# Substitutions in a nanobody designed against a DNA base-flipping protein

The target was a DNA base-flipping protein from Microbacteriaceae.

Target sequence: MADAPGDDAVDFEGLVIGVVESIPEGFVMTYGQVAAAFGSRSSRGVGRVMAHAGHGLPWWRVIRASGHPPDGHEQEALQHYRAENTPLRWSRAGTWRVDLARAAWRG

Starting nanobody, numbered sequentially along the chain: EVQLLESGGGEVQPGGSLRLSCAASGFTVSGTSISWYRQAPGKQREWVSVITGSGGTSYAESVKGRFTISRDNAKNTLYLQMSSLRAEDTAVYYCVRIGLIPPGGRFRARIYWGQGTLVTVKP

Structure prediction before any mutation:
Amino acid sequence: MADAPGDDAVDFEGLVIGVVESIPEGFVMTYGQVAAAFGSRSSRGVGRVMAHAGHGLPWWRVIRASGHPPDGHEQEALQHYRAENTPLRWSRAGTWRVDLARAAWRG
Amino acid sequence: EVQLLESGGGEVQPGGSLRLSCAASGFTVSGTSISWYRQAPGKQREWVSVITGSGGTSYAESVKGRFTISRDNAKNTLYLQMSSLRAEDTAVYYCVRIGLIPPGGRFRARIYWGQGTLVTVKP
Repeated sequence: MADAPGDDAVDFEGLVIGVVESIPEGFVMTYGQVAAAFGSRSSRGVGRVMAHAGHGLPWWRVIRASGHPPDGHEQEALQHYRAENTPLRWSRAGTWRVDLARAAWRG
Repeated sequence: EVQLLESGGGEVQPGGSLRLSCAASGFTVSGTSISWYRQAPGKQREWVSVITGSGGTSYAESVKGRFTISRDNAKNTLYLQMSSLRAEDTAVYYCVRIGLIPPGGRFRARIYWGQGTLVTVKP
């Protein structure tokens, strides 16, 4: 765990929460992109925060690089994506994932 | 732009109570995470409390049971209710928001600090 800078004493969990809350409807970020927003390489640390505190956050907007939401939550996430008009990529077999090329939040 | 303005600080006796306010402008507090931090003289800034966009709250161990964070979405204002105050709670208190700023196709987190409000717990 890296030490926090003195004047920028916002801890890792606070940074993750703040970044995730900033993702607008219809957009997503990967775990790695969330970490990168504050200069961290710890996508695993982001995952830990999301598992611990994610129930109160727009957790469906944080996804794996493959375009998939957290395992076991696919149907709940899909409801959110449809309500938010999040771009999806559908296969001919009817499977889906988030279309990262169109949905990634870049500002 | 994003601005945070703290108020409600002052002098108080040990065991007393105070309510701090943080008026936000340039964004809505509804659906966002906002934190309180504090800095005692000669010490590093330390986290005190957070309220998430969904209303979940968390507190530093040193203030649990004594401080309560809340918000009033209609007034776009965050509150910190402090009770059972102790000398070690003397500090400048800041409200803090983290937002994303998108520089040229890559976003970065930006930390917005208020100006601070001084709380002094007199012996």

Every structure and binding outcome described here came from prediction rather than measurement.

1. Substituting binder phenylalanine 107 to proline, in CDR3, was predicted to be beneficial. The starting nanobody could not be placed reliably on the target, whereas Pro107 rested against the target's loop residues Trp105 and Arg106. Proline restricts the backbone and offers a compact nonpolar ring, either of which may have helped CDR3 settle there. This design became the parent.

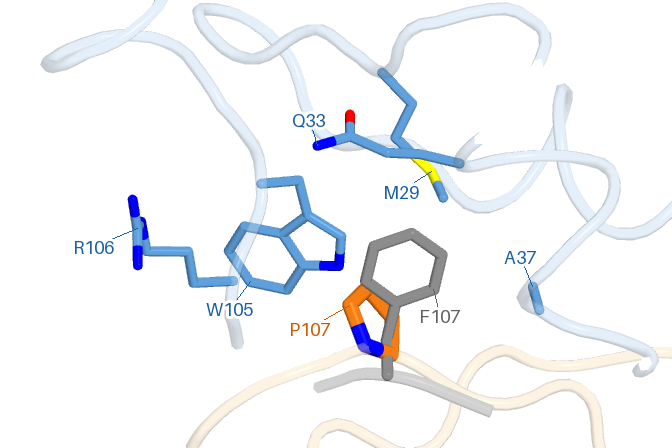
Phenylalanine 107 to proline near target Met29, Trp105 and Arg106, with the old side chain gray, the new one orange and target residues blue. Here and below, any dashes link polar atoms that lie close in one sampled model; the text follows the consensus of the predictions, so the two can differ.

2. With glycine 53 to serine, in CDR2, predicted binding improved. Ser53 kept the backbone hydrogen bond that glycine had made to target Glu21 and added a side-chain bond to the same residue. A hydroxyl is a good partner for a carboxylate, which probably contributed, although binder Pro107 also gained contact with target Met29. The serine was carried forward.

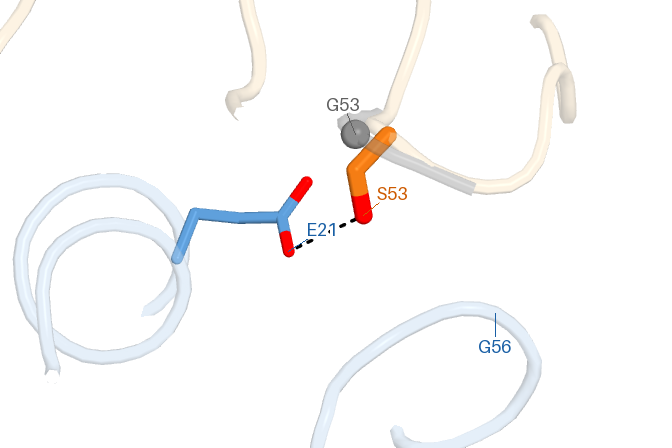
Glycine 53 to serine, with target Glu21 and Gly56.

3. The reversal of proline 107 to phenylalanine gave a design predicted to bind worse. Phe107 retained the contacts with target Met29, Trp105 and Arg106 and also reached Ala37, but binder Ser54 lost its packing against target Gly56. The larger ring may have shifted how the nanobody sat, and proline was kept.

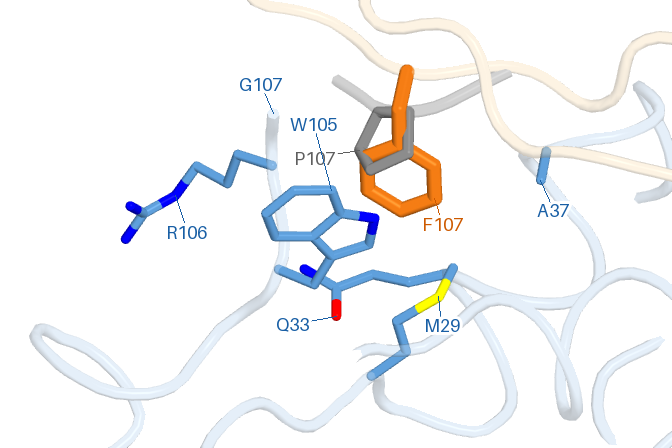
Proline 107 to phenylalanine, with target Met29, Ala37, Trp105 and Arg106.

4. Serine 33 to alanine in CDR1, together with threonine 52 to tyrosine in CDR2, was expected to give a stronger binder. Ala33 packed against target Glu21 and bonded to it through the backbone, as serine had. Tyr52 extended threonine's contact with target Leu57 to Ile17, while binder Ser54 lost its packing against target Gly56. Better coverage of this hydrophobic patch was a plausible cause, but neither substitution was tested alone. Both entered the parent.

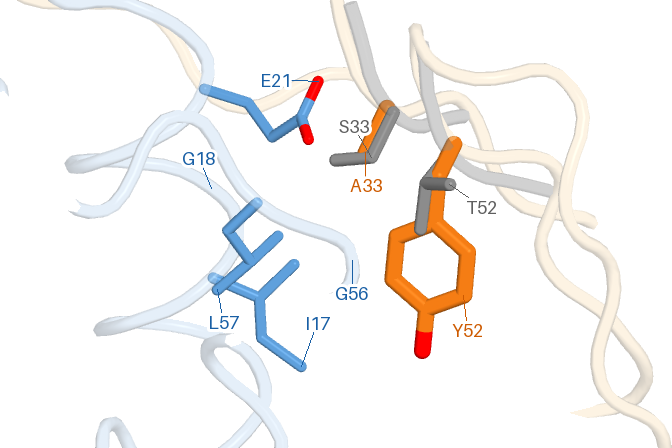
Threonine 52 to tyrosine and serine 33 to alanine, with target Ile17, Glu21 and Leu57.

5. Changing the binder's arginine 106 to leucine, in CDR3, was predicted to be neutral. The arginine had only grazed the target's own Arg106, and leucine made no lasting contact, suggesting that this side chain contributed little. The parent was retained.

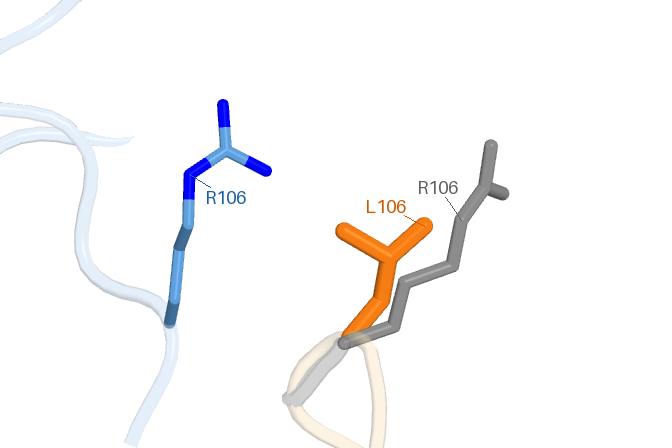
Binder arginine 106 to leucine, beside target Arg106.

6. Pairing proline 107 to aspartate with arginine 108 to tyrosine in CDR3 was predicted to be severely damaging. Asp107 gave up proline's packing against target Met29, Trp105 and Arg106 and merely brushed Ala36 and Ala37. Arg108 had bonded to the backbone of target Ala36, whereas Tyr108 made a backbone-to-backbone hydrogen bond with target Ala37 and lay against target Arg106. A carboxylate probably suited the methionine and tryptophan surface poorly, though the effects could not be separated. Neither substitution was kept.

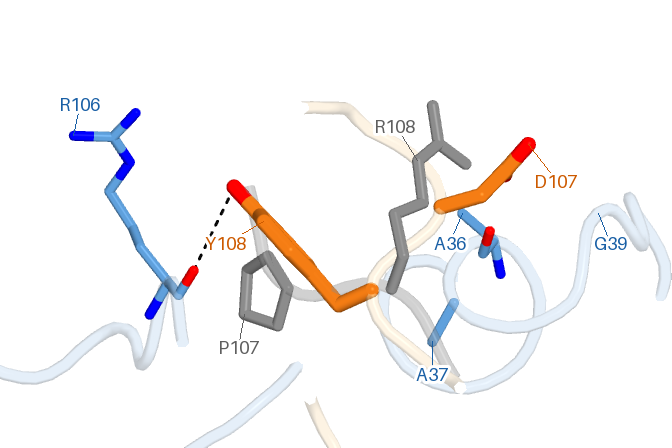
Proline 107 to aspartate and arginine 108 to tyrosine near target Ala36, Ala37 and Arg106, with the old binder laid onto the new pose.

7. Alanine 109 to leucine, also in CDR3, sharply reduced predicted binding. Leu109 packed against target Leu15 and Phe38, but alanine's backbone-to-backbone hydrogen bond with target Ala37 disappeared. Binder Ile98 also lost its backbone bond to target Ser22, and binder Ile111 its contact with target Leu15. New contacts from binder Tyr37, Tyr52 and Ile98 to target Asp11, Gly56 and Val10, respectively, did not compensate. The extra bulk appeared to have displaced the interface, and alanine stayed.

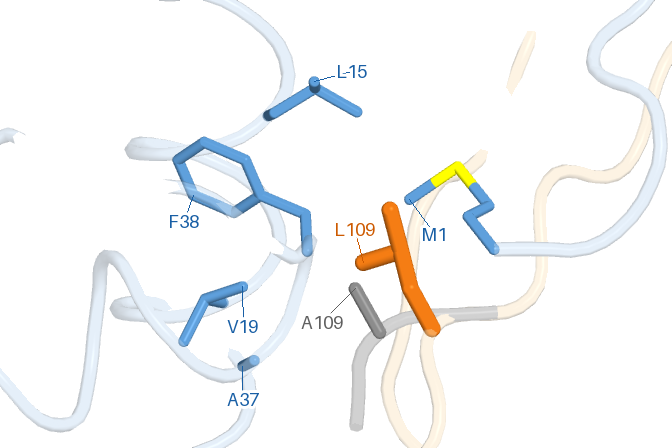
Alanine 109 to leucine, with target Leu15, Ala37 and Phe38.

8. A design combining serine 53 to arginine with arginine 106 to leucine was expected to be a weaker binder. Arg53 kept the backbone bond to target Glu21 but lost the side-chain bond and brought a positive charge close to target Arg61. Leu106 again found no stable partner. Because the leucine alone had been neutral, the loss probably arose at position 53, from the missing hydroxyl and charge repulsion. The parent was unchanged.

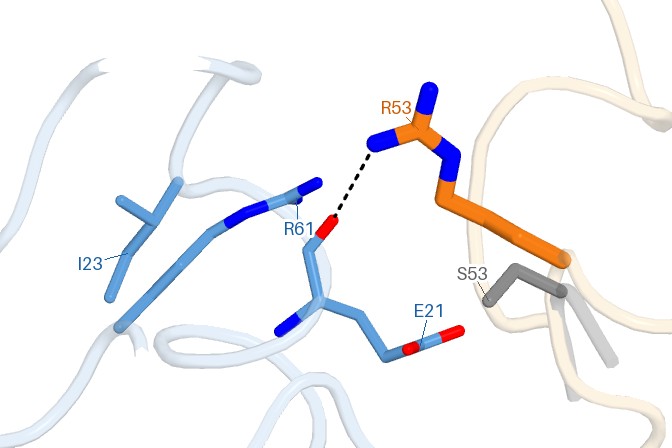
Serine 53 to arginine, with target Glu21 and Arg61.

9. Alanine 33 to aspartate was predicted to be highly deleterious. Ala33 had sat directly against target Glu21, and with aspartate the complex could no longer be modelled reliably. Repulsion between neighbouring carboxylates was a reasonable inference, although there were no dependable new contacts to confirm it. Alanine was retained.

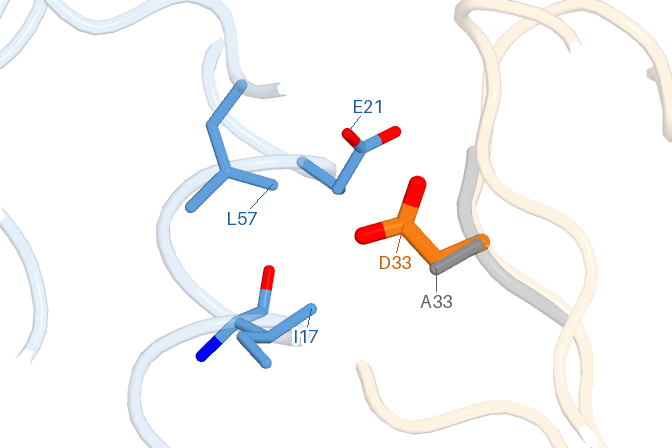
Alanine 33 to aspartate, laid onto the earlier design's pose, with target Ile17, Glu21 and Leu57.

10. Arginine 108 to leucine left predicted binding essentially unchanged. A hydrogen bond to the backbone of target Ala36 was exchanged for packing against target Ala37, so the arginine's bond seemed replaceable. The substitution was not adopted.

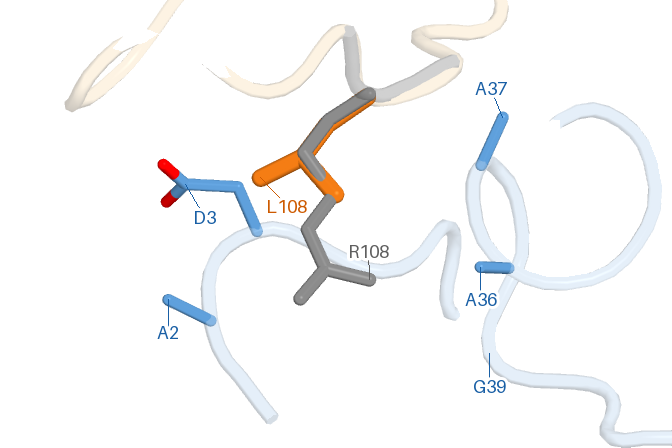
Arginine 108 to leucine, with target Ala36 and Ala37.

11. Threonine 32 to histidine in CDR1 and proline 103 to tryptophan in CDR3 were together predicted to be tolerated. His32, like threonine, only skimmed target Glu21 and Ser22. Trp103 lost proline's contact with target Gly107 and formed no persistent replacement, suggesting that this contact was dispensable. The parent stayed as it was.

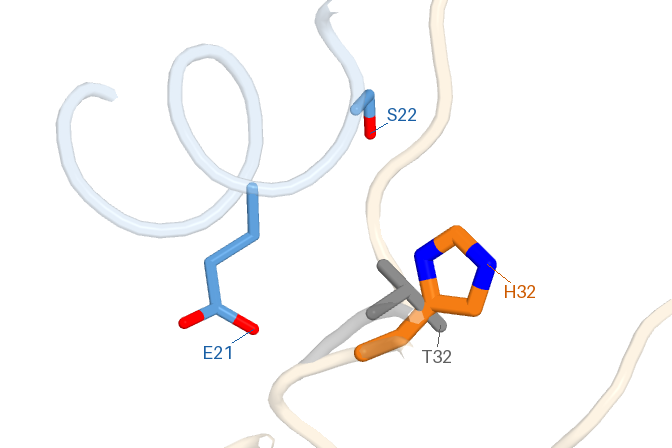
Threonine 32 to histidine, with target Glu21 and Ser22.

12. With proline 103 to valine alone, the nanobody was predicted to bind far better. The contacts did not explain this, since Val103 lost the packing against target Gly107 and, like tryptophan before it, had no steady partner. An effect on loop conformation particular to valine was possible but unproven. This design became the parent.

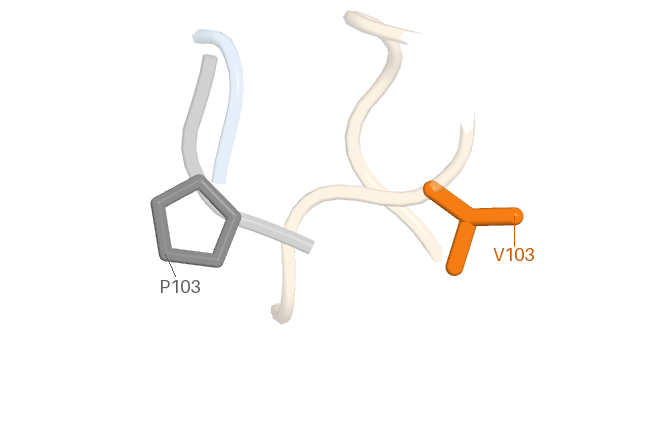
Proline 103 to valine, with the old binder laid onto the new pose and no target residue near enough to draw.

13. Glycine 31 to alanine, in CDR1, was predicted to be neutral. Either residue made only glancing contact with target Glu21, and the loss of packing between binder Trp113 and target Val10 carried no evident cost. Glycine was kept.

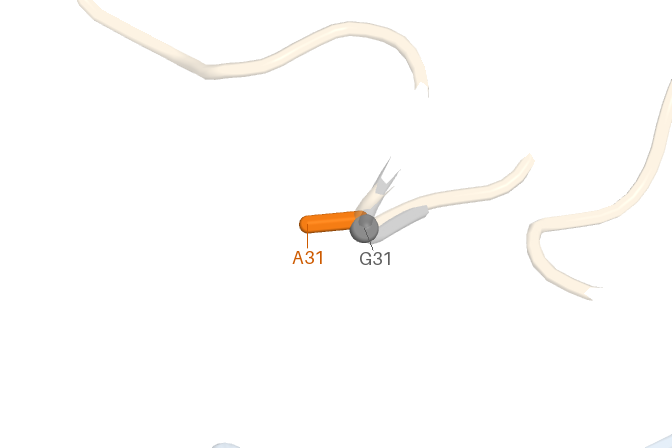
Glycine 31 to alanine, with no target residue near enough to draw.

14. When tyrosine 52 to glutamine was combined with serine 54 to leucine in CDR2, predicted binding was reduced. Gln52 lay against target Gly56 and Leu57 but no longer reached Ile17. Leu54 remained marginal, brushing target Leu57 as well as Gly56, and binder Leu100 lost contact with target Trp105. Removing the aromatic ring from the hydrophobic patch may have mattered, but its share could not be isolated. Both substitutions were discarded.

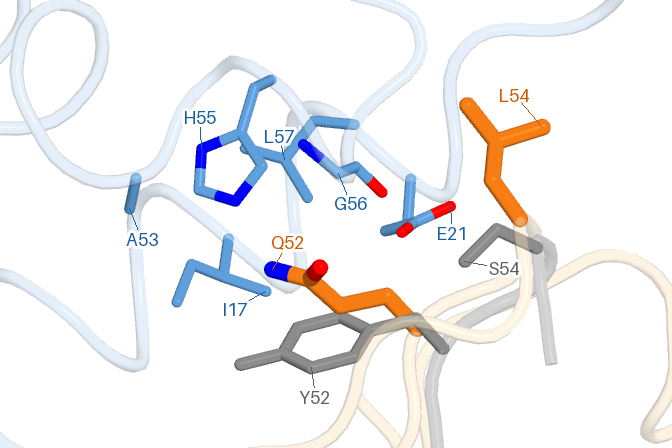
Tyrosine 52 to glutamine and serine 54 to leucine, with target Ile17, Gly56 and Leu57.

15. Proline 107 to tryptophan was expected to yield a weaker binder. The indole hydrogen-bonded to the backbone of target Trp105 and packed against target Trp105, Arg106 and Gly107, but contact with Met29 was lost. Phenylalanine had kept that contact and still fared worse, so proline's compactness or backbone constraint seemed the likelier advantage. Proline remained in the parent.

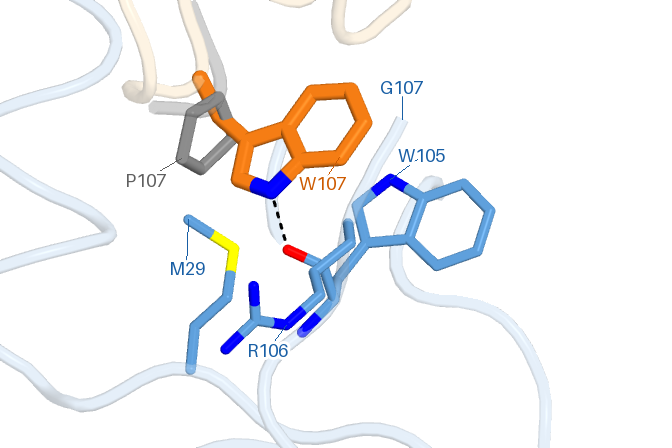
Proline 107 to tryptophan, with target Met29, Trp105, Arg106 and Gly107.

16. Serine 54 to asparagine was predicted to be tolerated, without gain. Asn54 turned a faint contact with target Gly56 into a hydrogen bond to its backbone. Such a bond at the edge of an interface may do little more than replace one to water. Serine was retained.

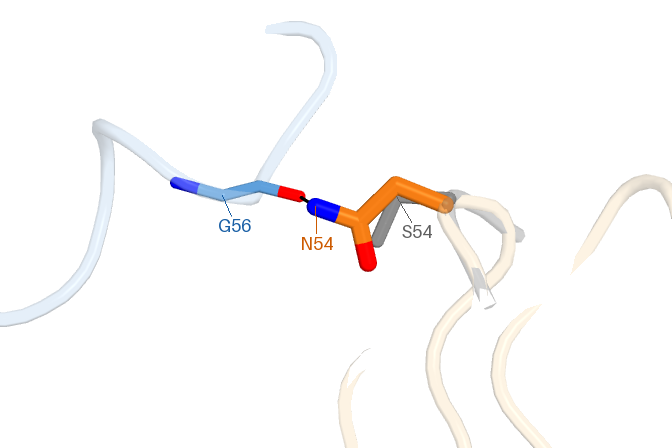
Serine 54 to asparagine, with target Gly56.

17. The design carrying threonine 32 to alanine in CDR1 and glycine 105 to leucine in CDR3 was predicted to bind worse. Ala32 still grazed target Glu21 but no longer Ser22, and Leu105, like glycine, scarcely met target Arg106. Binder Leu100 lost its packing against target Trp105. Replacing a flexible glycine may have distorted CDR3, although the alanine could also have contributed. Neither was carried forward.

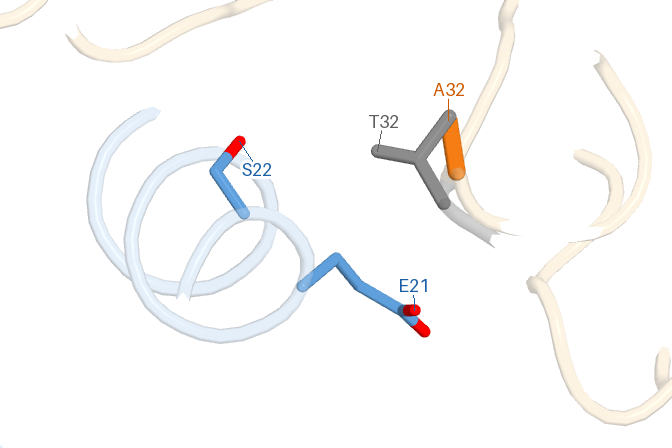
Threonine 32 to alanine, with target Glu21 and Ser22.

18. Isoleucine 111 to histidine, in CDR3, was predicted to be strongly deleterious. His111 stayed against target Val10 and Leu15 but lost contact with Asp7. Elsewhere, binder Leu100 parted from target Trp105, while binder Ala33 regained a backbone bond to target Glu21 that this parent lacked. The polar imidazole was probably a poor match for the aliphatic surface of valine and leucine. Isoleucine was kept.

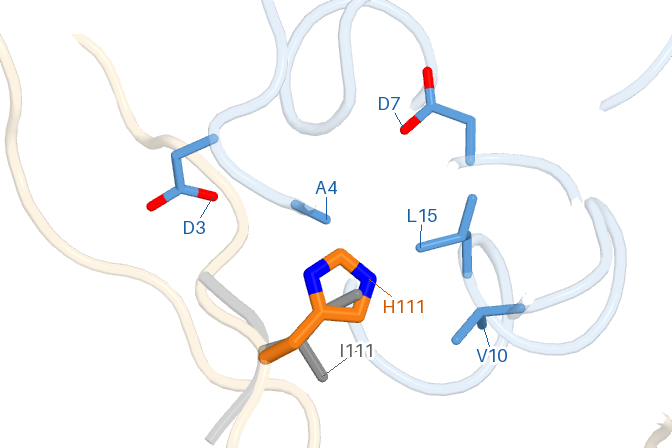
Isoleucine 111 to histidine, with target Asp7, Val10 and Leu15.

19. Serine 53 to methionine reduced predicted binding. Met53 kept the backbone bond to target Glu21 and packed against target Glu21 and Pro58, and binder Ala33 recovered its backbone bond to that glutamate. Serine's side-chain bond was absent, however, as with glycine and arginine, which suggested that the hydroxyl was worth more than added packing. The substitution was not kept.

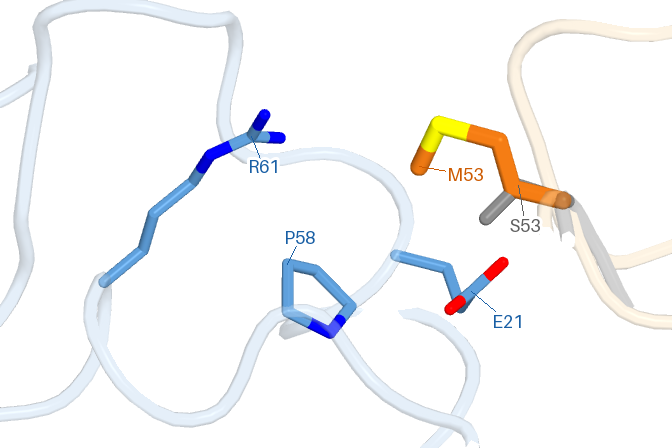
Serine 53 to methionine, with target Glu21, Pro58 and Arg61.

Design 12 ranked highest in the series. It had a confidently modelled interface and was expected to be a far stronger binder than the starting nanobody, from which it differed by Ala33, Tyr52, Ser53, Val103 and Pro107.

Its sequence was: EVQLLESGGGEVQPGGSLRLSCAASGFTVSGTAISWYRQAPGKQREWVSVIYSSGGTSYAESVKGRFTISRDNAKNTLYLQMSSLRAEDTAVYYCVRIGLIPVGGRPRARIYWGQGTLVTVKP

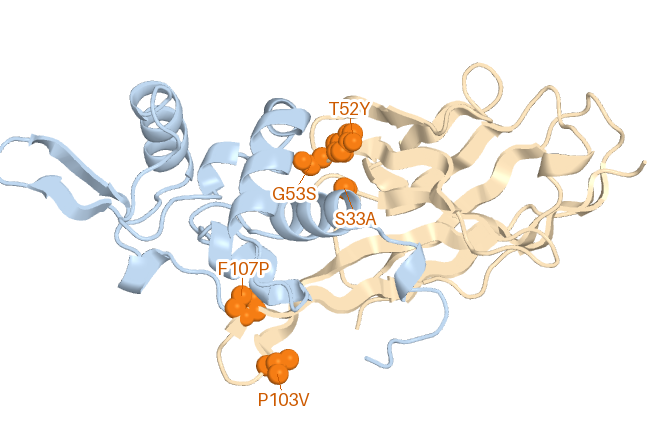
The final complex, with the target pale blue, the binder pale orange and side chains that differ from the start as orange spheres.

The predictions favored a largely nonpolar CDR3 face. This meant a compact proline at 107 against target Met29, Trp105 and Arg106, a small alanine at 109 that bonded to the backbone of target Ala37 and packed against Phe38, and an aliphatic isoleucine at 111 over target Val10 and Leu15. Valine was favored at 103 despite lacking a steady contact. Binder Ile98 and Leu100 lay along the target helix spanning Leu15 to Ser22, and framework Tyr37, Arg45 and Trp113 met the target between Gly6 and Val10, but these positions were never varied.

Around target Glu21, the predictions favored a small uncharged residue at binder position 33 and a serine hydroxyl at 53, with tyrosine at 52 covering target Ile17 and Leu57, although the evidence for tyrosine came only from paired substitutions. Binder positions 31, 54, 106 and 108 tolerated the single substitutions tried. The predictions argued against negative charge at 33 and probably 107, long side chains at 53, aromatic rings at 107, added bulk at 109 and a polar ring at 111, even where these brought new contacts.